Designing a minibinder against a PadR-domain protein

A tryptophan on a β-strand was the most distinctive residue of the site, offering a broad aromatic face among lysine, arginine and tyrosine side chains. It belonged to the target, a transcription regulator PadR N-terminal domain-containing protein from unclassified Acidobacteriota.

Target sequence: MALETWQEQLRRGTLELAVLLAIAPGRRYGLEIIRRLEFTDLVLSEGVIYPILARLSRDGLLRAEWVSDEGPHPRKYYAVTARGRQRLAQMSREFRTFTRTIDRLIDEAAIGDQP

Starting 90-residue minibinder: METMKEILKKAQALEADGSASREEKLREVRRLKRALYRVRRAAEREPSGANYAKLWNGNGDSPWTEEEFLDAYNQLLYDLKAYEEELEAQ

The two are predicted to dock like this:
Amino acid sequence: MALETWQEQLRRGTLELAVLLAIAPGRRYGLEIIRRLEFTDLVLSEGVIYPILARLSRDGLLRAEWVSDEGPHPRKYYAVTARGRQRLAQMSREFRTFTRTIDRLIDEAAIGDQP
Amino acid sequence: METMKEILKKAQALEADGSASREEKLREVRRLKRALYRVRRAAEREPSGANYAKLWNGNGDSPWTEEEFLDAYNQLLYDLKAYEEELEAQ
């Protein structure tokens, strides 16, 4: 049994934010979202991303549409709803405040000044 | 064996069915999950682009990549799982 690393905990805690950010510029289907997040090294597992997409859709933060008649392959496209944009803005503000606070604490602890 | 397109249509109709009880919906979503696992096993047995397309809608003439198959499969699977969880929480 392996314990979750600190980095994994950070990724899990910010994954919903990252997914919404990946879709906010324009609608995307699952594979596009995975590929975009791989570039940022935030999400690598199908077992993580698809459950979040389903949950965000059920929560009304994403709307989703299967497009099966317009091309060689069916794709489920996700777009951020108005409610999702409000949530994303709130999460982004909260995240920025949190990271500034943590950065301040790191600086105050003088971690780089160890004798 | 049910195709992924048939499973998708049945899942959409189930969610839209205002007359089915929670227990009826749970029974059907679990059946659809089992049908979808059979699709996954069939894909593993014959991992070809034509078979992936055939498992979608019965027509293998426009081959798929494995990535495209897994994307459609996982999106459907996790939609069914999320709906099942929603029903179980009621």

All structures and outcomes here came from computational prediction, with no assay behind them.

The binder's helix 4 made most of the starting contacts, reaching target L31, Y50, R58, K76 and the tryptophan, W66. Helices 1 and 3 and a loop supplied the rest. Each candidate was built from, and compared with, the best design so far, called the baseline. Replacements always refer to the binder.

Candidate 1. With L8E in helix 1 and E86K in helix 4, the modelled interface deteriorated. L8 had rested against target W66, and E86 had formed a salt bridge with target R58. The candidate could not be placed reliably, so its contacts were unknown. Either a charge beside the tryptophan or a lysine facing the arginine could have been responsible.

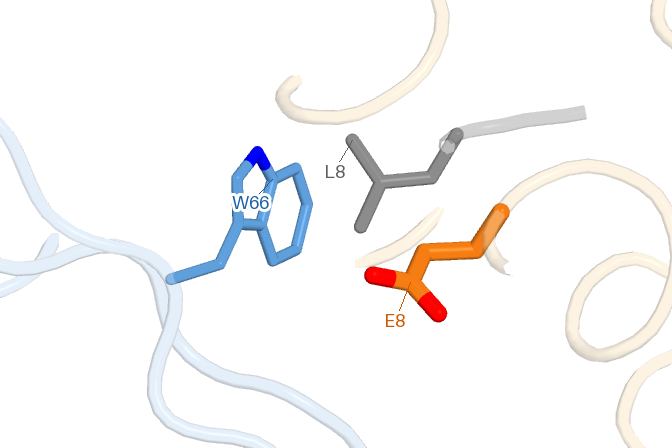
Binder replacement L8E beside target W66, with the old side chain gray, the new one orange and target residues blue. Only one of the repeated predictions is pictured each time, with dashes for its possible hydrogen bonds; the text follows the consensus of the predictions, so the two can differ.

Candidate 2. W56M in helix 3 was paired with Q75W in helix 4, and the modelled interface deteriorated. M56 still touched target P74. W75 kept the glutamine's packing against target Y50, W66 and K76 but lost both packing and a hydrogen bond with target Y78. Binder A72 also left target W66, although binder D71 reached target Y29. The large ring may have crowded this spot.

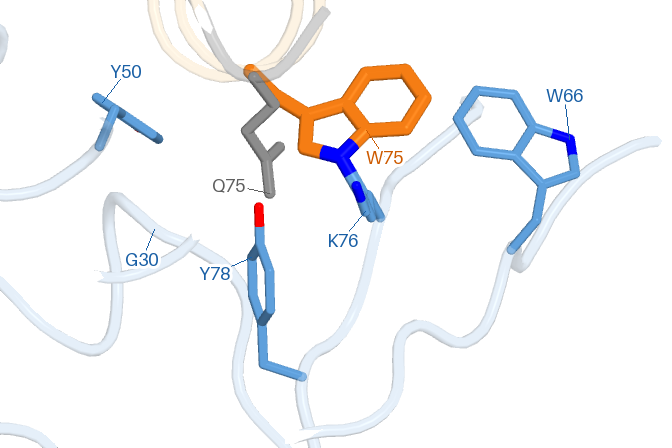
Q75W among target Y50, W66, K76 and Y78.

Candidate 3. Combining L8E with D79Y in helix 4 made the modelled interface deteriorate sharply. The replacements removed the leucine on target W66 and the aspartate bridged to target K76, and no dependable arrangement emerged. The decline exceeded that of candidate 1, suggesting that, alongside L8E, the bulky tyrosine was harder to accommodate than E86K.

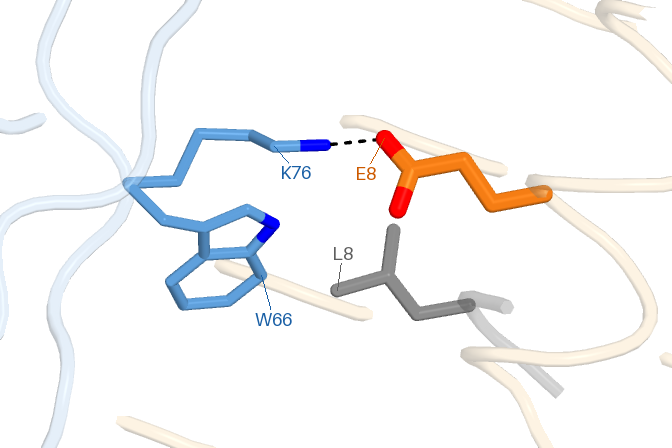
L8E shown with target W66 and K76.

Candidate 4. E68K alone, in helix 4, caused the modelled interface to deteriorate. E68 had packed against and hydrogen-bonded to target H73 while forming a salt bridge with target R75. The new binding geometry was uncertain, but reversing the charge probably turned attraction to that arginine into repulsion.

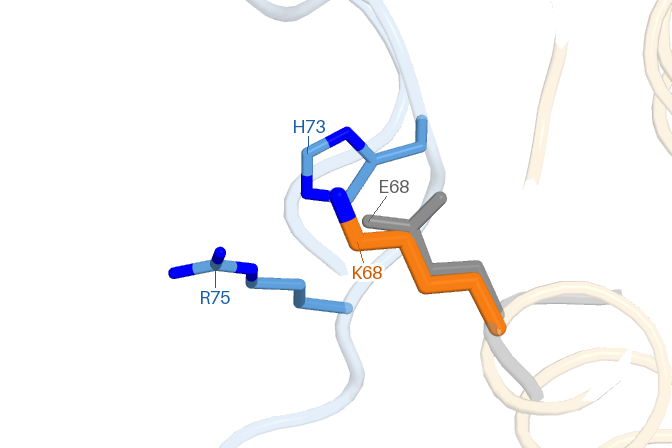
E68K next to target H73 and R75.

Candidate 5. W64F in the loop and A72M in helix 4 left the modelled interface about the same. Lacking tryptophan's ring NH, F64 touched target H73 but gave up hydrogen bonds to it and to the target P72 backbone, along with packing against target P74. M72 met target P74 where alanine had met W66, and binder E67 gained contact with target L31. These gains may have offset the losses; neither replacement was kept.

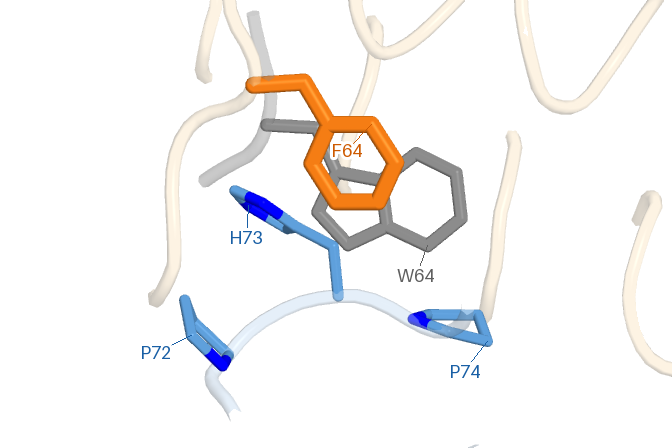
W64F alongside target P72, H73 and P74.

Candidate 6. After E15R in helix 1 and D79L, the modelled interface deteriorated greatly. Both acids had made salt bridges, E15 with target R58 and D79 with target K76. No trustworthy complex was predicted. Facing an arginine with another arginine, while leaving a lysine without its polar partner, plausibly suited this basic surface poorly.

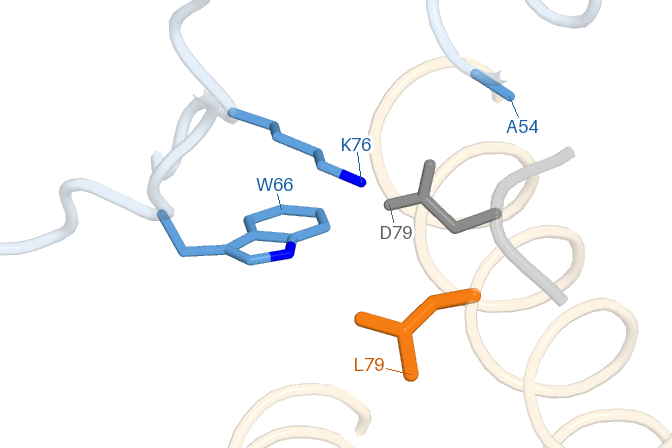
D79L with target A54, W66 and K76.

Candidate 7. The single replacement D79S improved the modelled interface and became the baseline. A hydrogen bond to target K76 took the place of the salt bridge. Elsewhere, binder E67 gained packing against target L31, and binder A72 lost its contact with target W66. Position 79 evidently did not need a charge, and a neutral polar group may have been less costly to shield from water.

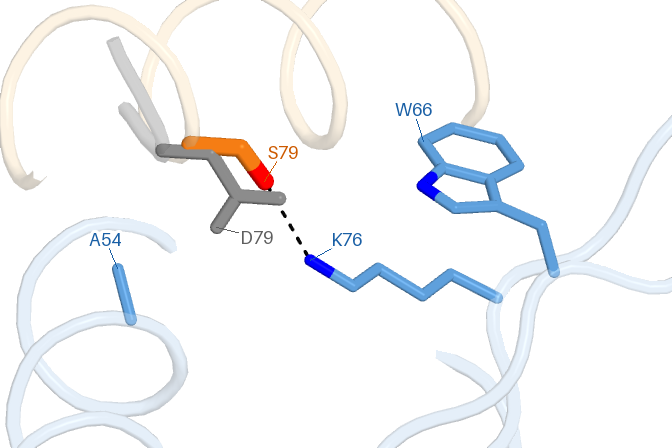
D79S near target A54, W66 and K76.

Candidate 8. W56F together with Y78W in helix 4 brought a large deterioration of the modelled interface. W56 had lain against target P74, and binder Y78 against target Y50 and P51. Both positions stayed aromatic, yet the binder found no convincing placement. Ring shape may have mattered, though the two effects could not be separated.

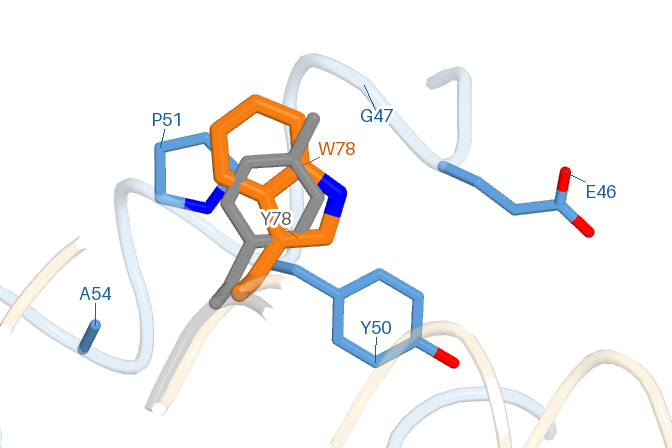
Binder Y78W with target E46, G47, Y50, P51 and A54.

Candidate 9. With Y78F alone, the modelled interface deteriorated. The ring still met target Y50 and P51, but contacts vanished elsewhere: the salt bridge from binder E15 to target R58, and the packing of binder D71 against target G30 and binder Q75 against target Y78. The binder may have shifted, but the local contacts did not explain why.

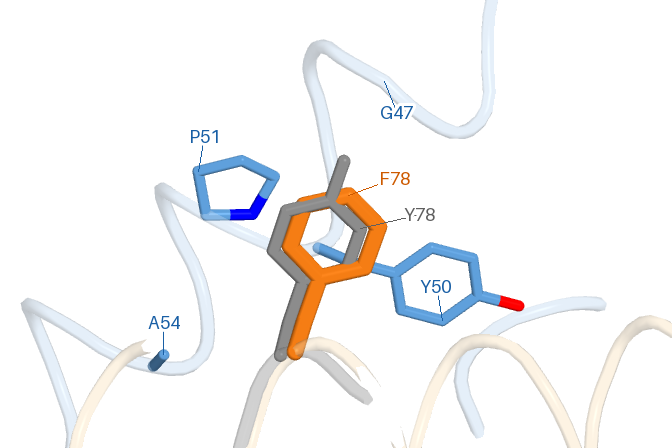
Binder Y78F beside target G47, Y50, P51 and A54.

Candidate 10. K54P in helix 3 came with Q75S, and the modelled interface improved; both joined the baseline. Binder position 54 had no persistent target contact before or after. S75 kept target W66 and K76 but released target Y50 and Y78. Binder D71 gained packing against target Y29 and exchanged its packing against target G30 for a backbone hydrogen bond. Binder S62 reached target P72, while binder W64 lost its hydrogen bond there. The smaller serine may have let helix 4 settle differently, although the proline could also have contributed.

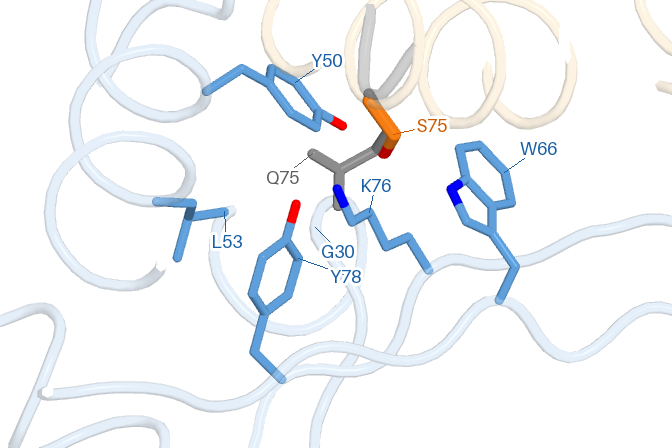
Q75S among target Y50, W66, K76 and Y78.

Candidate 11. D71S and E86D, both in helix 4, led the modelled interface to deteriorate. D71 had hydrogen-bonded to target Y50 and the backbone of target G30 and L31, whereas S71 merely touched L31. D86 preserved the salt bridge to target R58, which binder E85 also joined, and the hydrogen bond from binder N74 to target E46 gave way to packing. Losing the aspartate's network was the likelier cause, since a carboxylate is well suited to backbone NH groups.

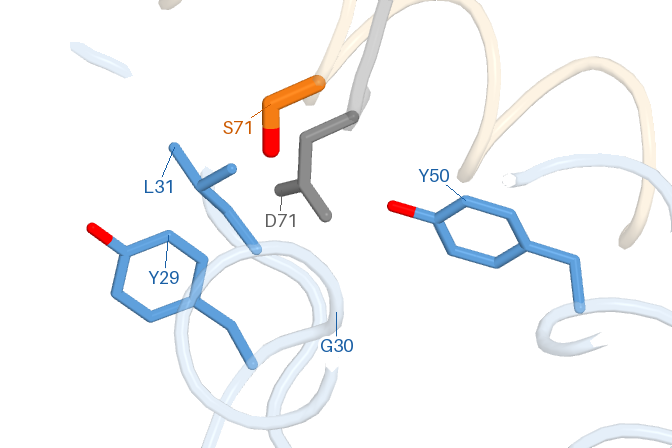
D71S at target Y29, G30, L31 and Y50.

Candidate 12. N74L in helix 4 made little difference to the modelled interface and was not adopted. Leucine kept the contact with target Y50 and packed against target E46 instead of hydrogen-bonding to it. Binder W64 regained its bond to the target P72 backbone. The asparagine's hydrogen bond therefore appeared replaceable.

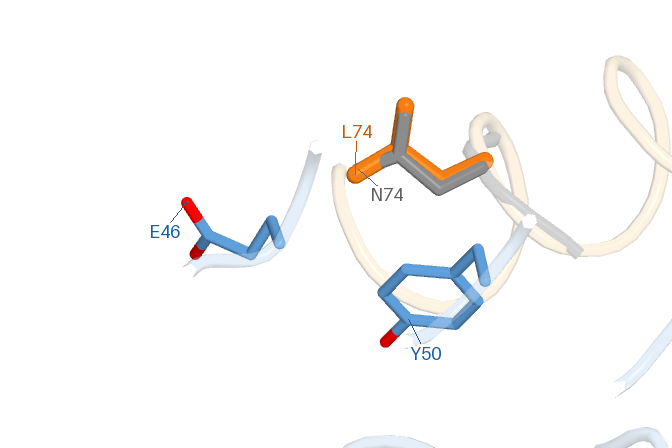
N74L beside target E46 and Y50.

Candidate 13. Under Y78M the modelled interface held roughly steady, and the baseline kept its tyrosine. Methionine covered target Y50 and P51 and also reached target A54. A flexible nonpolar chain could apparently stand in here, so a simple need for the hydroxyl could not account for the Y78F result.

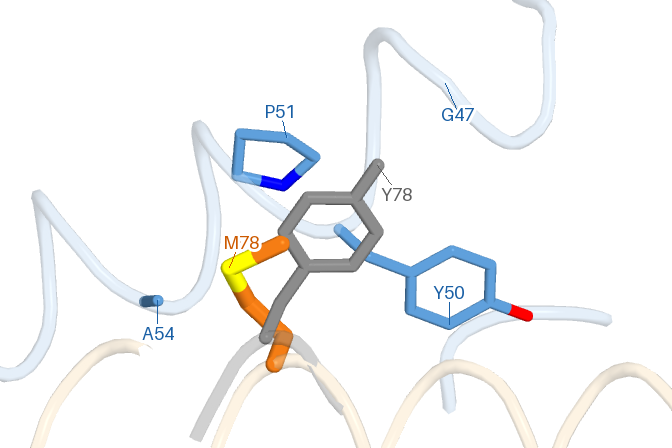
Binder Y78M with target G47, Y50, P51 and A54.

Candidate 14. When L8W and N74K were introduced, the modelled interface deteriorated. W8 retained target W66 and added target P74. K74 stayed against target Y50 but lost the hydrogen bond to target E46 and formed no salt bridge in its place. An unpaired charge or extra bulk might have been costly; opposite charges did not guarantee a pairing.

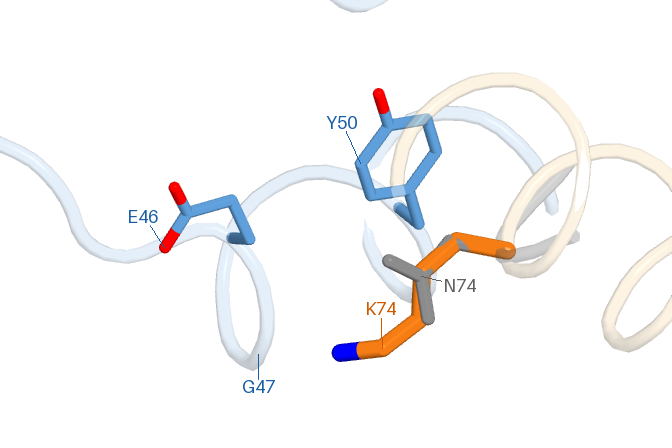
N74K near target E46, G47 and Y50.

Candidate 15. The loop replacement S62G left the modelled interface essentially unchanged and was not carried forward. Glycine lost the serine's packing against target P72, suggesting that this contact contributed little.

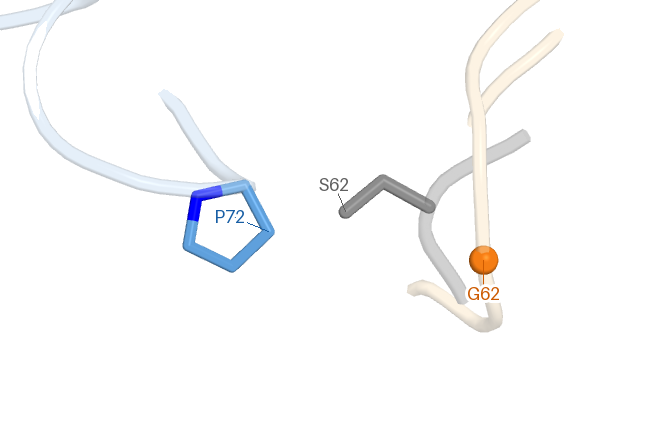
S62G next to target P72.

Candidate 16. With D71R and A82L in helix 4, the modelled interface deteriorated severely. D71 had held the hydrogen bonds to target G30, L31 and Y50, and A82 had touched target R58. The prediction was too uncertain to assign new contacts. Arginine, long and positive, was unlikely to fill the aspartate's role as an acceptor, though leucine's bulk may have added to the harm.

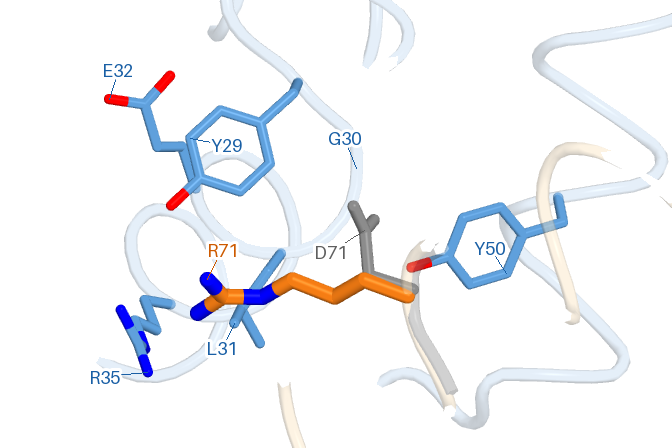
D71R laid onto the baseline's pose, with target Y29, G30, L31, E32, R35 and Y50.

Candidate 17. S79Q and A82S together improved the modelled interface, and both entered the baseline. Q79 kept the hydrogen bond to target K76 and added one to target W66. S82 hydrogen-bonded to target R58, which alanine had only packed against, and binder E85 gained a salt bridge to the same arginine. Glutamine's reach and serine's hydroxyl may both have helped.

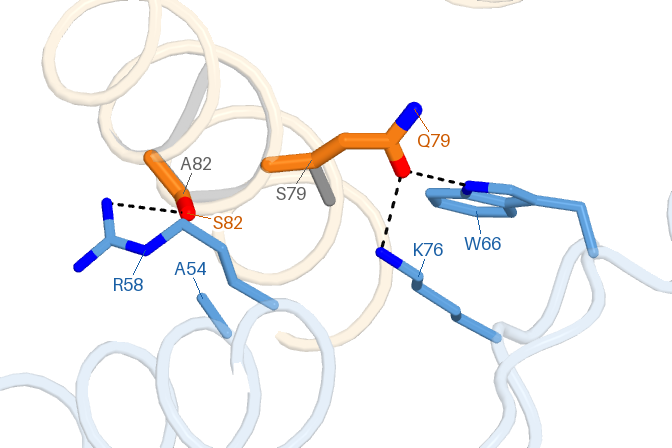
S79Q and A82S with target A54, R58, W66 and K76.

Candidate 17 was the best design overall, differing from the start by K54P, Q75S, D79Q and A82S. Its modelled interface was greatly improved over the original and was predicted with confidence.

Final sequence: METMKEILKKAQALEADGSASREEKLREVRRLKRALYRVRRAAEREPSGANYAPLWNGNGDSPWTEEEFLDAYNSLLYQLKSYEEELEAQ

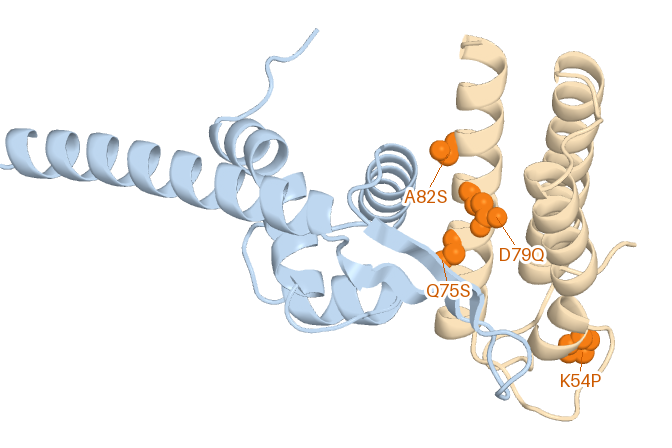
The whole final complex, with the target pale blue, the binder pale orange and the side chains that differ from the start as orange spheres.

The predictions favored a binder whose helix 4 carried the interface. They favored aspartate at binder position 71, bonded to target Y50 and the G30 and L31 backbone, and a neutral polar side chain at 79, facing target K76. Serine at 75 against target W66 and K76, and at 82 beside target R58, also fitted, though each arrived with a second replacement. Tyrosine or methionine suited binder position 78 over target Y50 and P51, and asparagine or leucine suited 74.

Around that helix, the favored design kept binder L8 on target W66, and binder W56 and W64 on the target loop bearing H73 and P74. Binder E67 and E85 paired with target R35 and R58, and binder E68 lay against target H73. On the binder, the predictions argued directly against E68K and Y78F. On the weaker evidence of paired replacements, they also argued against a charge at 8, positive residues facing target R58, bulky hydrophobic side chains at 75 or 79, and giving up D71.